Mutations in a nanobody designed against a DUF4936 family protein

An arginine on one helix of the target, a DUF4936 family protein from a Betaproteobacteria bacterium, marked the site, flanked by an aspartate and a stretch of leucines and alanines. All structures and binding outcomes here were computed, and none was tested experimentally.

Target sequence: MEHWFVYYKLPQREALALLPRLREMIDTVATATGVRARLLRKLGNETEPTTLMETYERIDDAAAFDAALRDALARAALPAAALQARRTERFGDL

Starting nanobody: EVQLVESGGGLVQAGGSLRLSCVASGITISNDLMAWYRQPPGNERDWVATIIDGRKNYADSVKGRFTVSRDNAKNTLYLQMNSLEPEDTATYYCWDYAANIWGQGTLVTVSS

Modelled complex:
Amino acid sequence: MEHWFVYYKLPQREALALLPRLREMIDTVATATGVRARLLRKLGNETEPTTLMETYERIDDAAAFDAALRDALARAALPAAALQARRTERFGDL
Amino acid sequence: EVQLVESGGGLVQAGGSLRLSCVASGITISNDLMAWYRQPPGNERDWVATIIDGRKNYADSVKGRFTVSRDNAKNTLYLQMNSLEPEDTATYYCWDYAANIWGQGTLVTVSS
């Protein structure tokens, strides 16, 4: 199974304002695909900018998951700052 | 090398129309998630429209006036802008999800 970790840095105020939209987006993906989706914040240093992470775990069909994520992103209308910094890392089970 | 190049911007009177193009090279854009954003002078880059496959979404401020479309044969994304208003003045950028890249932008100026 695959696991995807998607992260980006935003100023804290912008990150907080975006949380409801991000929650709705990842819940839509989870409902459509059955993956475990979470939204996390990097801890430790409370410095700007804030790092947010979307986690998508237990992905059985990566192509179907990617299609569902793209569809949810199309509707989410994320700010350009979140897209410009967006990075994705894919992991497999050991 | 993957590139997006916008064109079609210019000066237009309020009430007029423009058609923007975003030509992709180094990647096939068919069925991919793509979007138009715009950056008004001195402001942040705001979402305008999204297309994925044949599905389209628009910001409320442009709904009914702007149409996003894609020509797979020309590997080109379009934004048809009708009933232009001074508030539509901005640099317009296209974005591609798969490559996570932006074009350099095309300036649209709407005069009253």

Numbering runs sequentially along each chain, not by an antibody scheme. Every mutation was made in the binder, on the best design so far (the working design), and target residues are identified as such.

(1) The first variant had arginine in place of Ile52, a CDR2 residue that lay against target Arg70 and Ala74. It was predicted to engage the target far less strongly than the starting design. No reliable pose emerged, perhaps because a long cation fitted poorly beside the target's arginine.

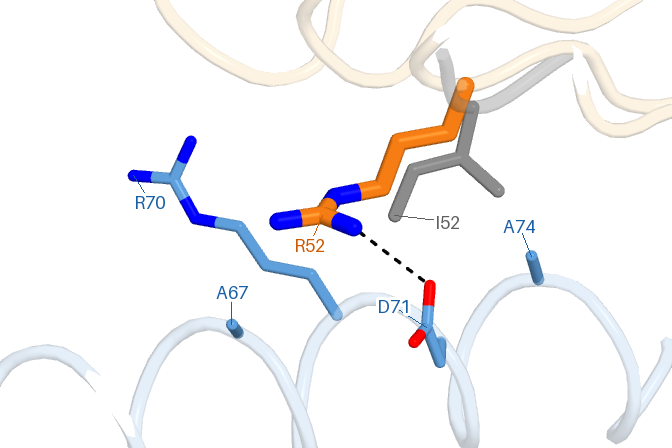
Arginine in place of Ile52 near target Arg70, Asp71 and Ala74, with the old side chain gray, the new one orange and target residues blue. Only one of the repeated predictions is pictured each time, with dashes for its possible hydrogen bonds; only those that persist from model to model count as bonds in the text.

(2) Glutamine in place of Asp32 altered a CDR1 residue that formed a salt bridge with target Arg70. Carrying it, the nanobody was predicted to be a weaker binder. Gln32 only grazed Arg70, suggesting that a neutral amide could not replace the charge pairing.

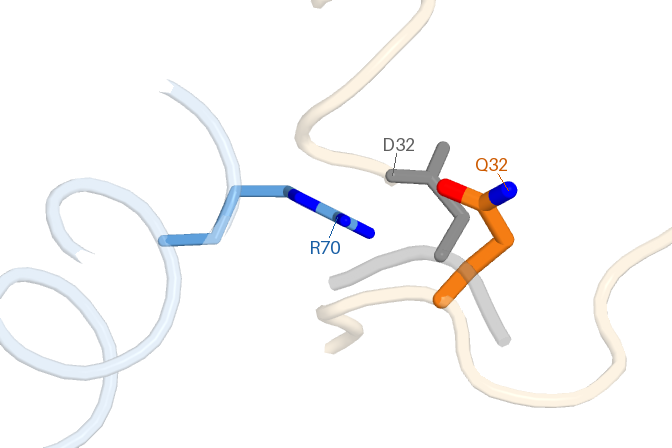
Glutamine in place of Asp32, with target Arg70.

(3) Valine in place of Ile52 shortened the side chain resting on target Arg70 and Ala74. All told, this variant was expected to bind more strongly, and it became the working design. Val52 lightly brushed target Arg70, Asp71 and Ala74. These contacts did not explain the gain, although less bulk may have let neighbors settle.

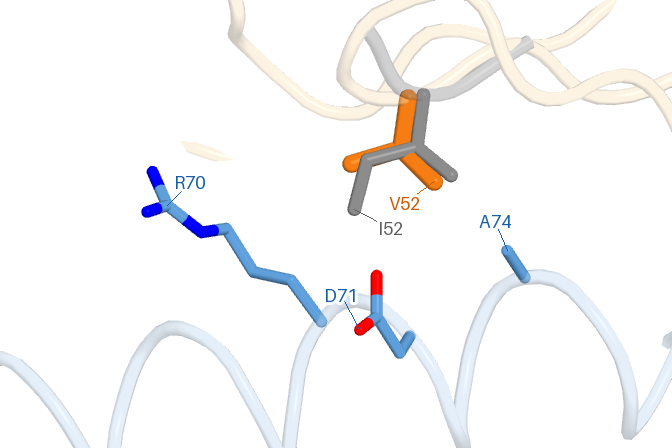
Valine in place of Ile52, with target Arg70, Asp71 and Ala74.

(4) Valine in place of Leu33 (CDR1) came with tryptophan in place of Thr50 (CDR2). Leu33 had covered target Arg70, Leu73 and Ala74, and Thr50 had sat against Ala74, hydrogen bonding to its backbone. The pair made for a much worse predicted binder, with no dependable pose. Tryptophan may have crowded the helix, but the mutations were not separated.

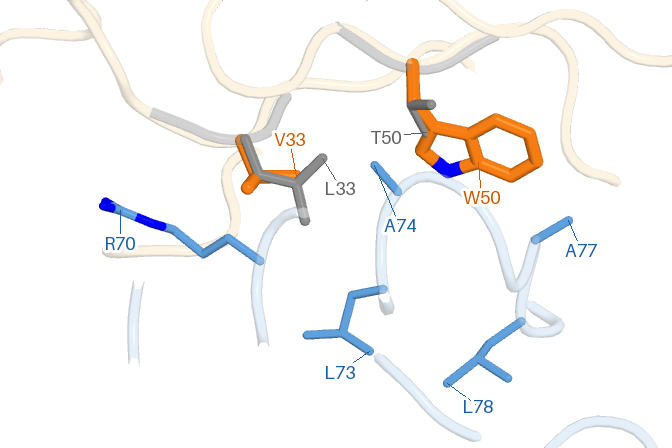
Valine in place of Leu33 and tryptophan in place of Thr50, overlaid on the earlier pose near target Arg70, Leu73 and Ala74.

(5) Tyrosine in place of Leu33 accompanied two CDR3 mutations, isoleucine in place of Tyr97 and leucine in place of Asn100. Leu33 and Tyr97 had both contacted target Arg70 and Leu73, while Tyr97 hydrogen bonded to target Asp66 and Asn100 to the backbone of target Leu83 and Arg86. In the model, the combination appeared to compromise binding severely. The complex could not be placed confidently, possibly because added bulk coincided with the loss of polar side chains.

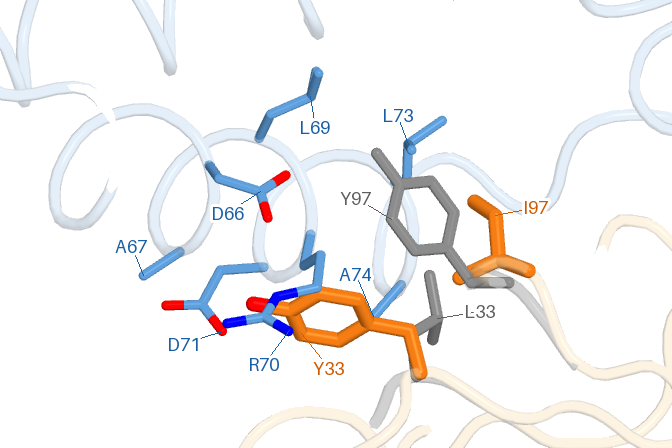
Tyrosine in place of Leu33 and isoleucine in place of Tyr97, overlaid on the earlier pose near target Asp66, Arg70 and Leu73.

(6) Phenylalanine in place of Tyr97 and arginine in place of Asn100 changed the CDR3 residues that hydrogen bonded to target Asp66 and to the backbone of target Leu83 and Arg86, respectively. Applied to the working design, they strongly favored predicted binding and were carried forward. Phe97 now rested on target Leu83. Arg100 hydrogen bonded to the backbone of target Gln84 and Arg86 and lay along target Arg87 despite their like charges. Target Arg70 gained a salt bridge from binder Asp53, a backbone hydrogen bond from Asn31 and contact with Val52, while binder Trp102 left target Gln84. A fully nonpolar ring and a longer hydrogen-bond donor plausibly seated CDR3 better.

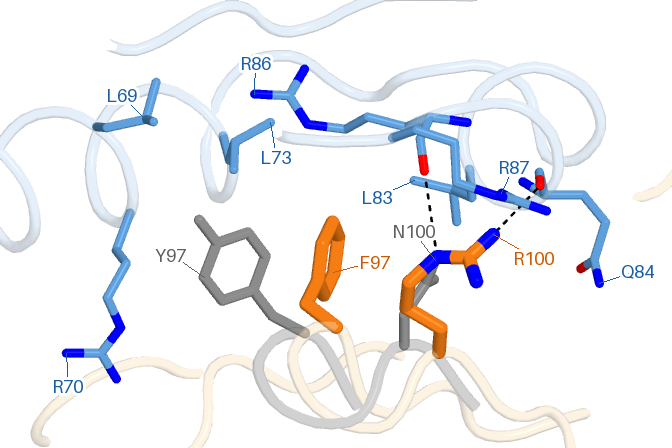
Phenylalanine in place of Tyr97 and arginine in place of Asn100, with target Leu73, Leu83, Gln84, Arg86 and Arg87.

(7) Tyrosine in place of Phe97, which touched target Leu83, was joined by proline in place of Ala98, which had no steady contact. The variant was predicted to engage the target far less strongly than the working design. Its pose was uncertain, and either the hydroxyl or a stiffened CDR3 could have been responsible.

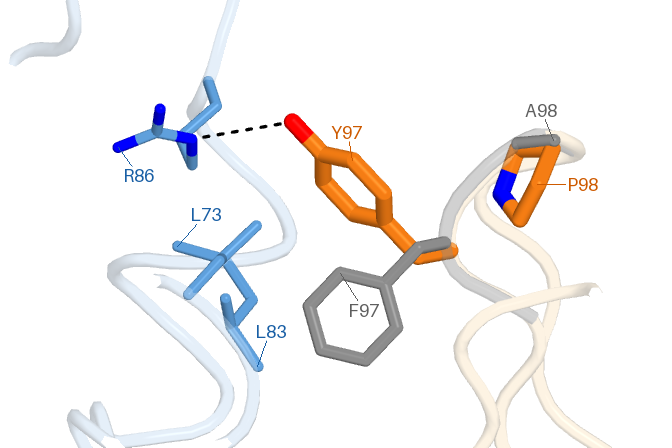
Tyrosine in place of Phe97 and proline in place of Ala98, with target Leu73, Leu83 and Arg86.

(8) Tyrosine in place of Phe97 was then tried alone, on the ring contacting target Leu83. With it, the nanobody was expected to be a much weaker binder. The ring returned to target Arg70 and Leu73, and binder Arg100 lost its contacts with target Gln84 and Arg87. The hydroxyl apparently drew the ring away from its nonpolar partner and unsettled the loop.

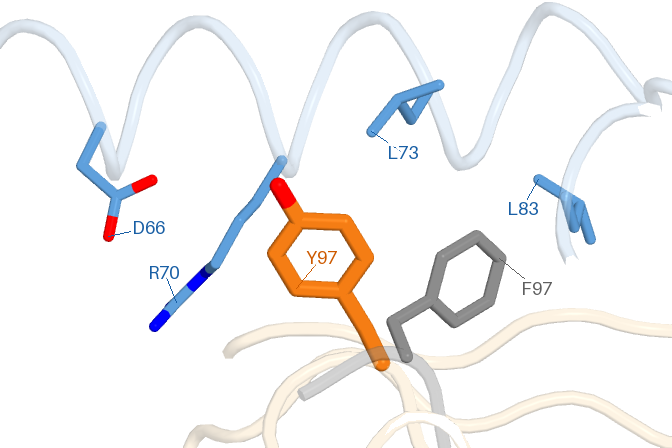
Tyrosine in place of Phe97, with target Asp66, Arg70, Leu73 and Leu83.

(9) Aspartate in place of Arg55 reversed a CDR2 charge that paired with target Asp71. Overall, the variant was computed to bind far more weakly. Asp55 formed a salt bridge with target Arg75, but the pose shifted, breaking the links from binder Asn31, Leu33 and Thr50 to target Arg70, Leu73 and Ala74, respectively. In this background, the new pairing seemingly cost more than it supplied.

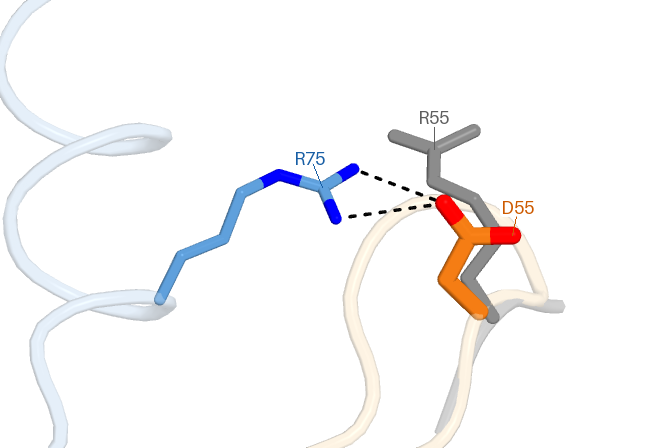
Aspartate in place of Arg55 beside target Arg75, with the earlier binder overlaid on the new pose.

(10) Leucine in place of Thr50 and glycine in place of Val52 changed the hydrogen-bond partner of target Ala74 and a contact with target Arg70. Together they made for a far poorer predicted binder, lacking a trustworthy pose. Leucine has no hydroxyl and glycine no side chain, and either loss may have mattered.

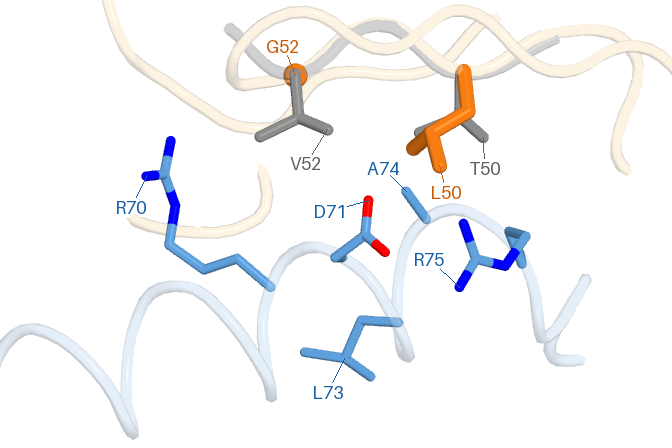
Leucine in place of Thr50 and glycine in place of Val52, overlaid on the earlier pose near target Arg70 and Ala74.

(11) Asparagine in place of Arg100 restored the original residue where arginine reached target Gln84, Arg86 and Arg87. By the calculations, this appeared to impair binding greatly. No convincing pose remained, perhaps because asparagine was too short. Together with variant 8, this implied that the earlier gain needed both Phe97 and Arg100.

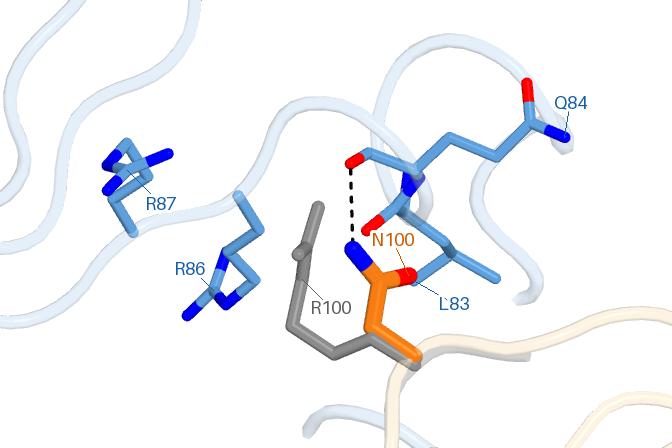
Asparagine in place of Arg100, with target Leu83, Gln84, Arg86 and Arg87.

(12) In CDR2, asparagine in place of Asp53 was paired with arginine in place of Asn57. Asp53 had formed a salt bridge with target Arg70, and Asn57 had skimmed target Ala74 and Arg75. The mutations strongly disfavored predicted binding and left the pose unresolved. Both made the loop more positive, which probably suited the two target arginines poorly.

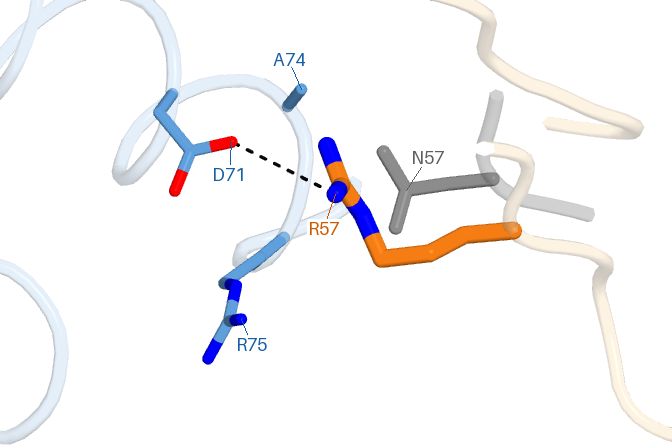
Arginine in place of Asn57, with target Asp71, Ala74 and Arg75.

(13) Methionine in place of Asn57, which grazed target Ala74 and Arg75, came with tyrosine in place of Phe97, on target Leu83, and proline in place of the noncontacting Ala98. This variant was modeled as engaging the target far less strongly, without a reliable pose. The CDR3 pair had done the same in variant 7, so little was learned about methionine.

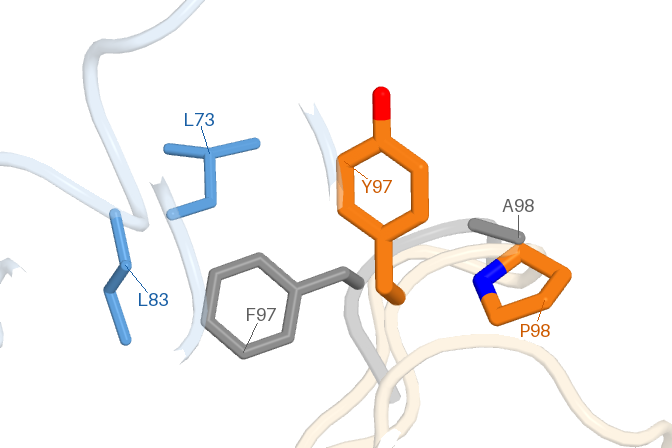
Tyrosine in place of Phe97 and proline in place of Ala98, overlaid on the earlier pose near target Leu73 and Leu83.

(14) Glutamine in place of Asp32, by now only lightly touching target Arg70, accompanied tyrosine in place of Arg55, the partner of target Asp71. Carrying both, the nanobody was predicted to be a far weaker binder. It found no dependable pose, conceivably because a salt bridge was removed with no charge to form another.

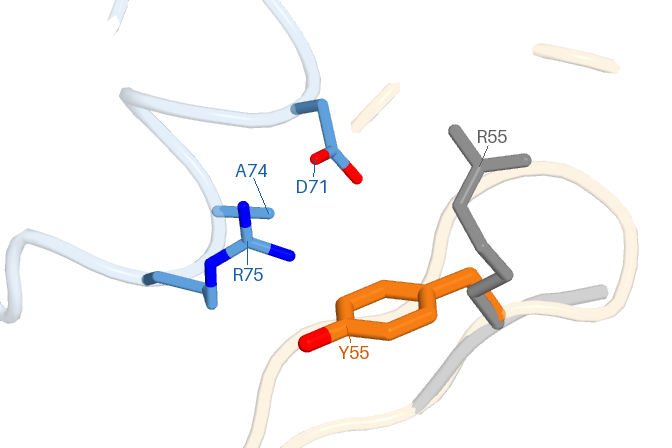
Tyrosine in place of Arg55, overlaid on the earlier pose near target Asp71, Ala74 and Arg75.

(15) Glycine in place of Asp53, which paired with target Arg70, was combined with tyrosine in place of Phe97, on target Leu83, and proline in place of Ala98, which lacked a steady partner. All told, the variant was expected to bind much more weakly, and its placement was uncertain. The CDR3 pair could have accounted for this without the lost salt bridge.

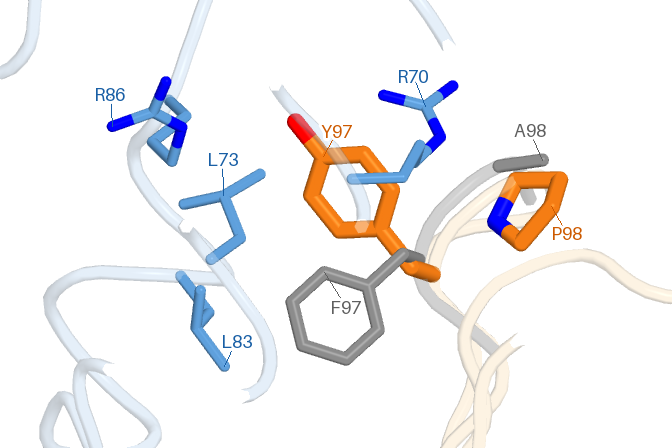
Tyrosine in place of Phe97 and proline in place of Ala98, with target Arg70, Leu73, Leu83 and Arg86.

(16) This variant had aspartate in place of Arg55, methionine in place of Asn57 and tyrosine in place of Phe97. The old residues had, respectively, paired with target Asp71, brushed target Ala74 and Arg75, and rested on target Leu83. The set made for a much worse computed binder with no settled pose, consistent with the separate results for Asp55 and Tyr97.

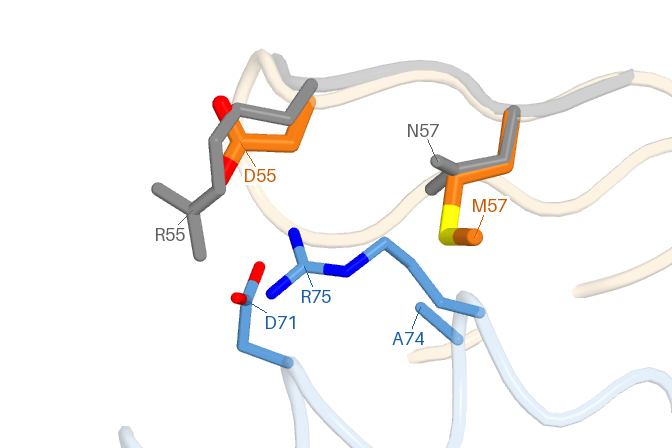
Aspartate in place of Arg55 and methionine in place of Asn57, overlaid on the earlier pose near target Asp71, Ala74 and Arg75.

(17) Proline in place of Leu33, which covered target Arg70, Leu73 and Ala74, joined aspartate in place of Arg55, the partner of target Asp71, and methionine in place of Asn57, near target Ala74 and Arg75. In the model, the trio appeared to boost binding, and it became the working design. Pro33 lay against target Arg70 and Asp71, while target Arg75 received a salt bridge from Asp55 and contact from Met57. In the framework, Tyr37 gained target Pro79 and Arg45 made a backbone hydrogen bond with target Ala80, although Glu44 neared the like-charged target Glu14. Binder Asn31, Val52 and Asp53 released target Arg70. Compact proline and flexible methionine may have accommodated the Arg75 pairing that was costly alone, but neither was tested singly.

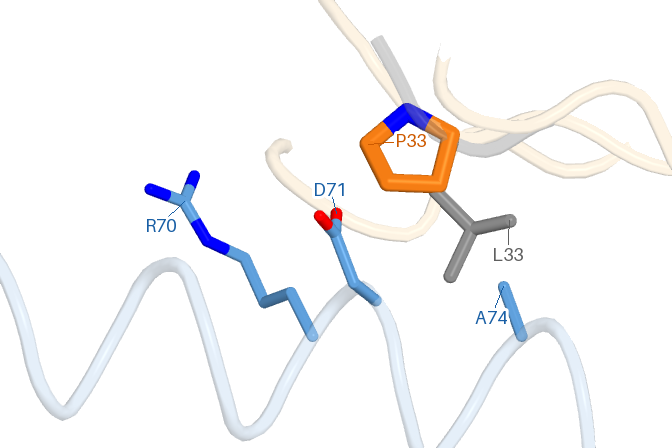
Proline in place of Leu33 near target Arg70, Asp71 and Ala74, with the earlier binder overlaid on the new pose.

(18) Glutamate in place of Pro33, on target Arg70 and Asp71, came with aspartate in place of Arg100, which now only skimmed target Leu83 and Arg86. Applied to the working design, they heavily disfavored predicted binding and gave no credible pose. Repulsion between Glu33 and target Asp71 was one possible cause, and shortening residue 100 another.

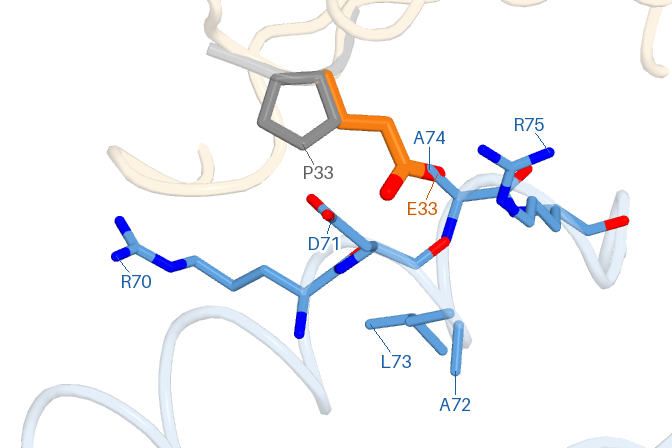
Glutamate in place of Pro33, overlaid on the earlier pose near target Arg70, Asp71 and Ala74.

(19) Arginine in place of Phe97 changed a ring now nestled against target Leu73, Ala74 and Leu83. The variant was predicted to engage the target far less strongly, and no reliable pose was found. Burying a charge in this nonpolar patch was the likely penalty.

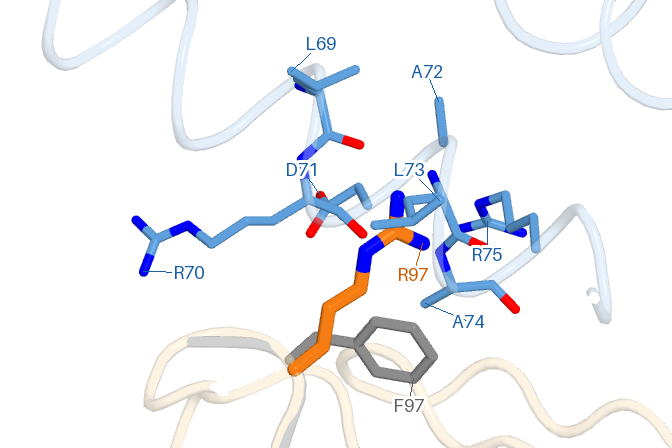
Arginine in place of Phe97, overlaid on the earlier pose near target Arg70, Leu73 and Ala74.

Variant 17 was the best design overall, with a confidently modeled interface and far better predicted binding than the start. It retained Pro33, Val52, Asp55, Met57, Phe97 and Arg100.

Final nanobody: EVQLVESGGGLVQAGGSLRLSCVASGITISNDPMAWYRQPPGNERDWVATIVDGDKMYADSVKGRFTVSRDNAKNTLYLQMNSLEPEDTATYYCWDFAARIWGQGTLVTVSS

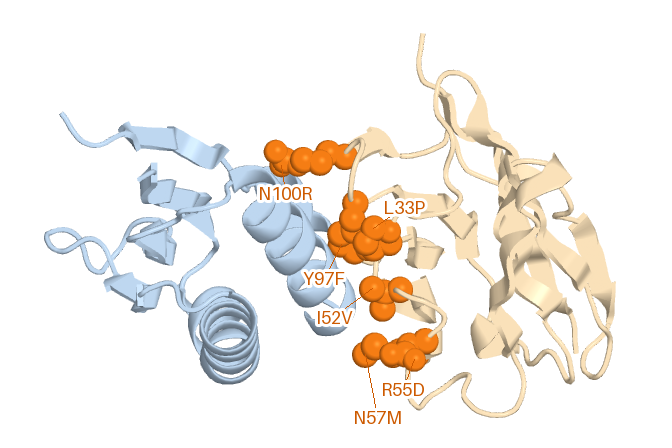
The final complex, with the target pale blue, the binder pale orange and side chains differing from the start as orange spheres.

The predictions favored nonpolar cover for target Leu73, Ala74, Ala80 and Leu83, supplied by binder Phe97 and Trp95 together with framework Tyr37 and Trp102. Binder Trp47 covered target Ala77, and Tyr37, Arg45 and Thr50 hydrogen bonded to the target backbone. Along the charged helix, they favored compact residues at binder positions 33 and 52, and Asp55 facing target Arg75 only in company with Pro33 and Met57. Arginine was preferred at position 100 alongside Phe97, although its final contacts were light. They argued against a hydroxyl or charge at 97, arginine at 52 and, less certainly, a larger residue at 50. The like-charge approaches of binder Glu44 to target Glu14 and binder Asp53 to target Asp71 remained, and relieving them in the final design was not tried.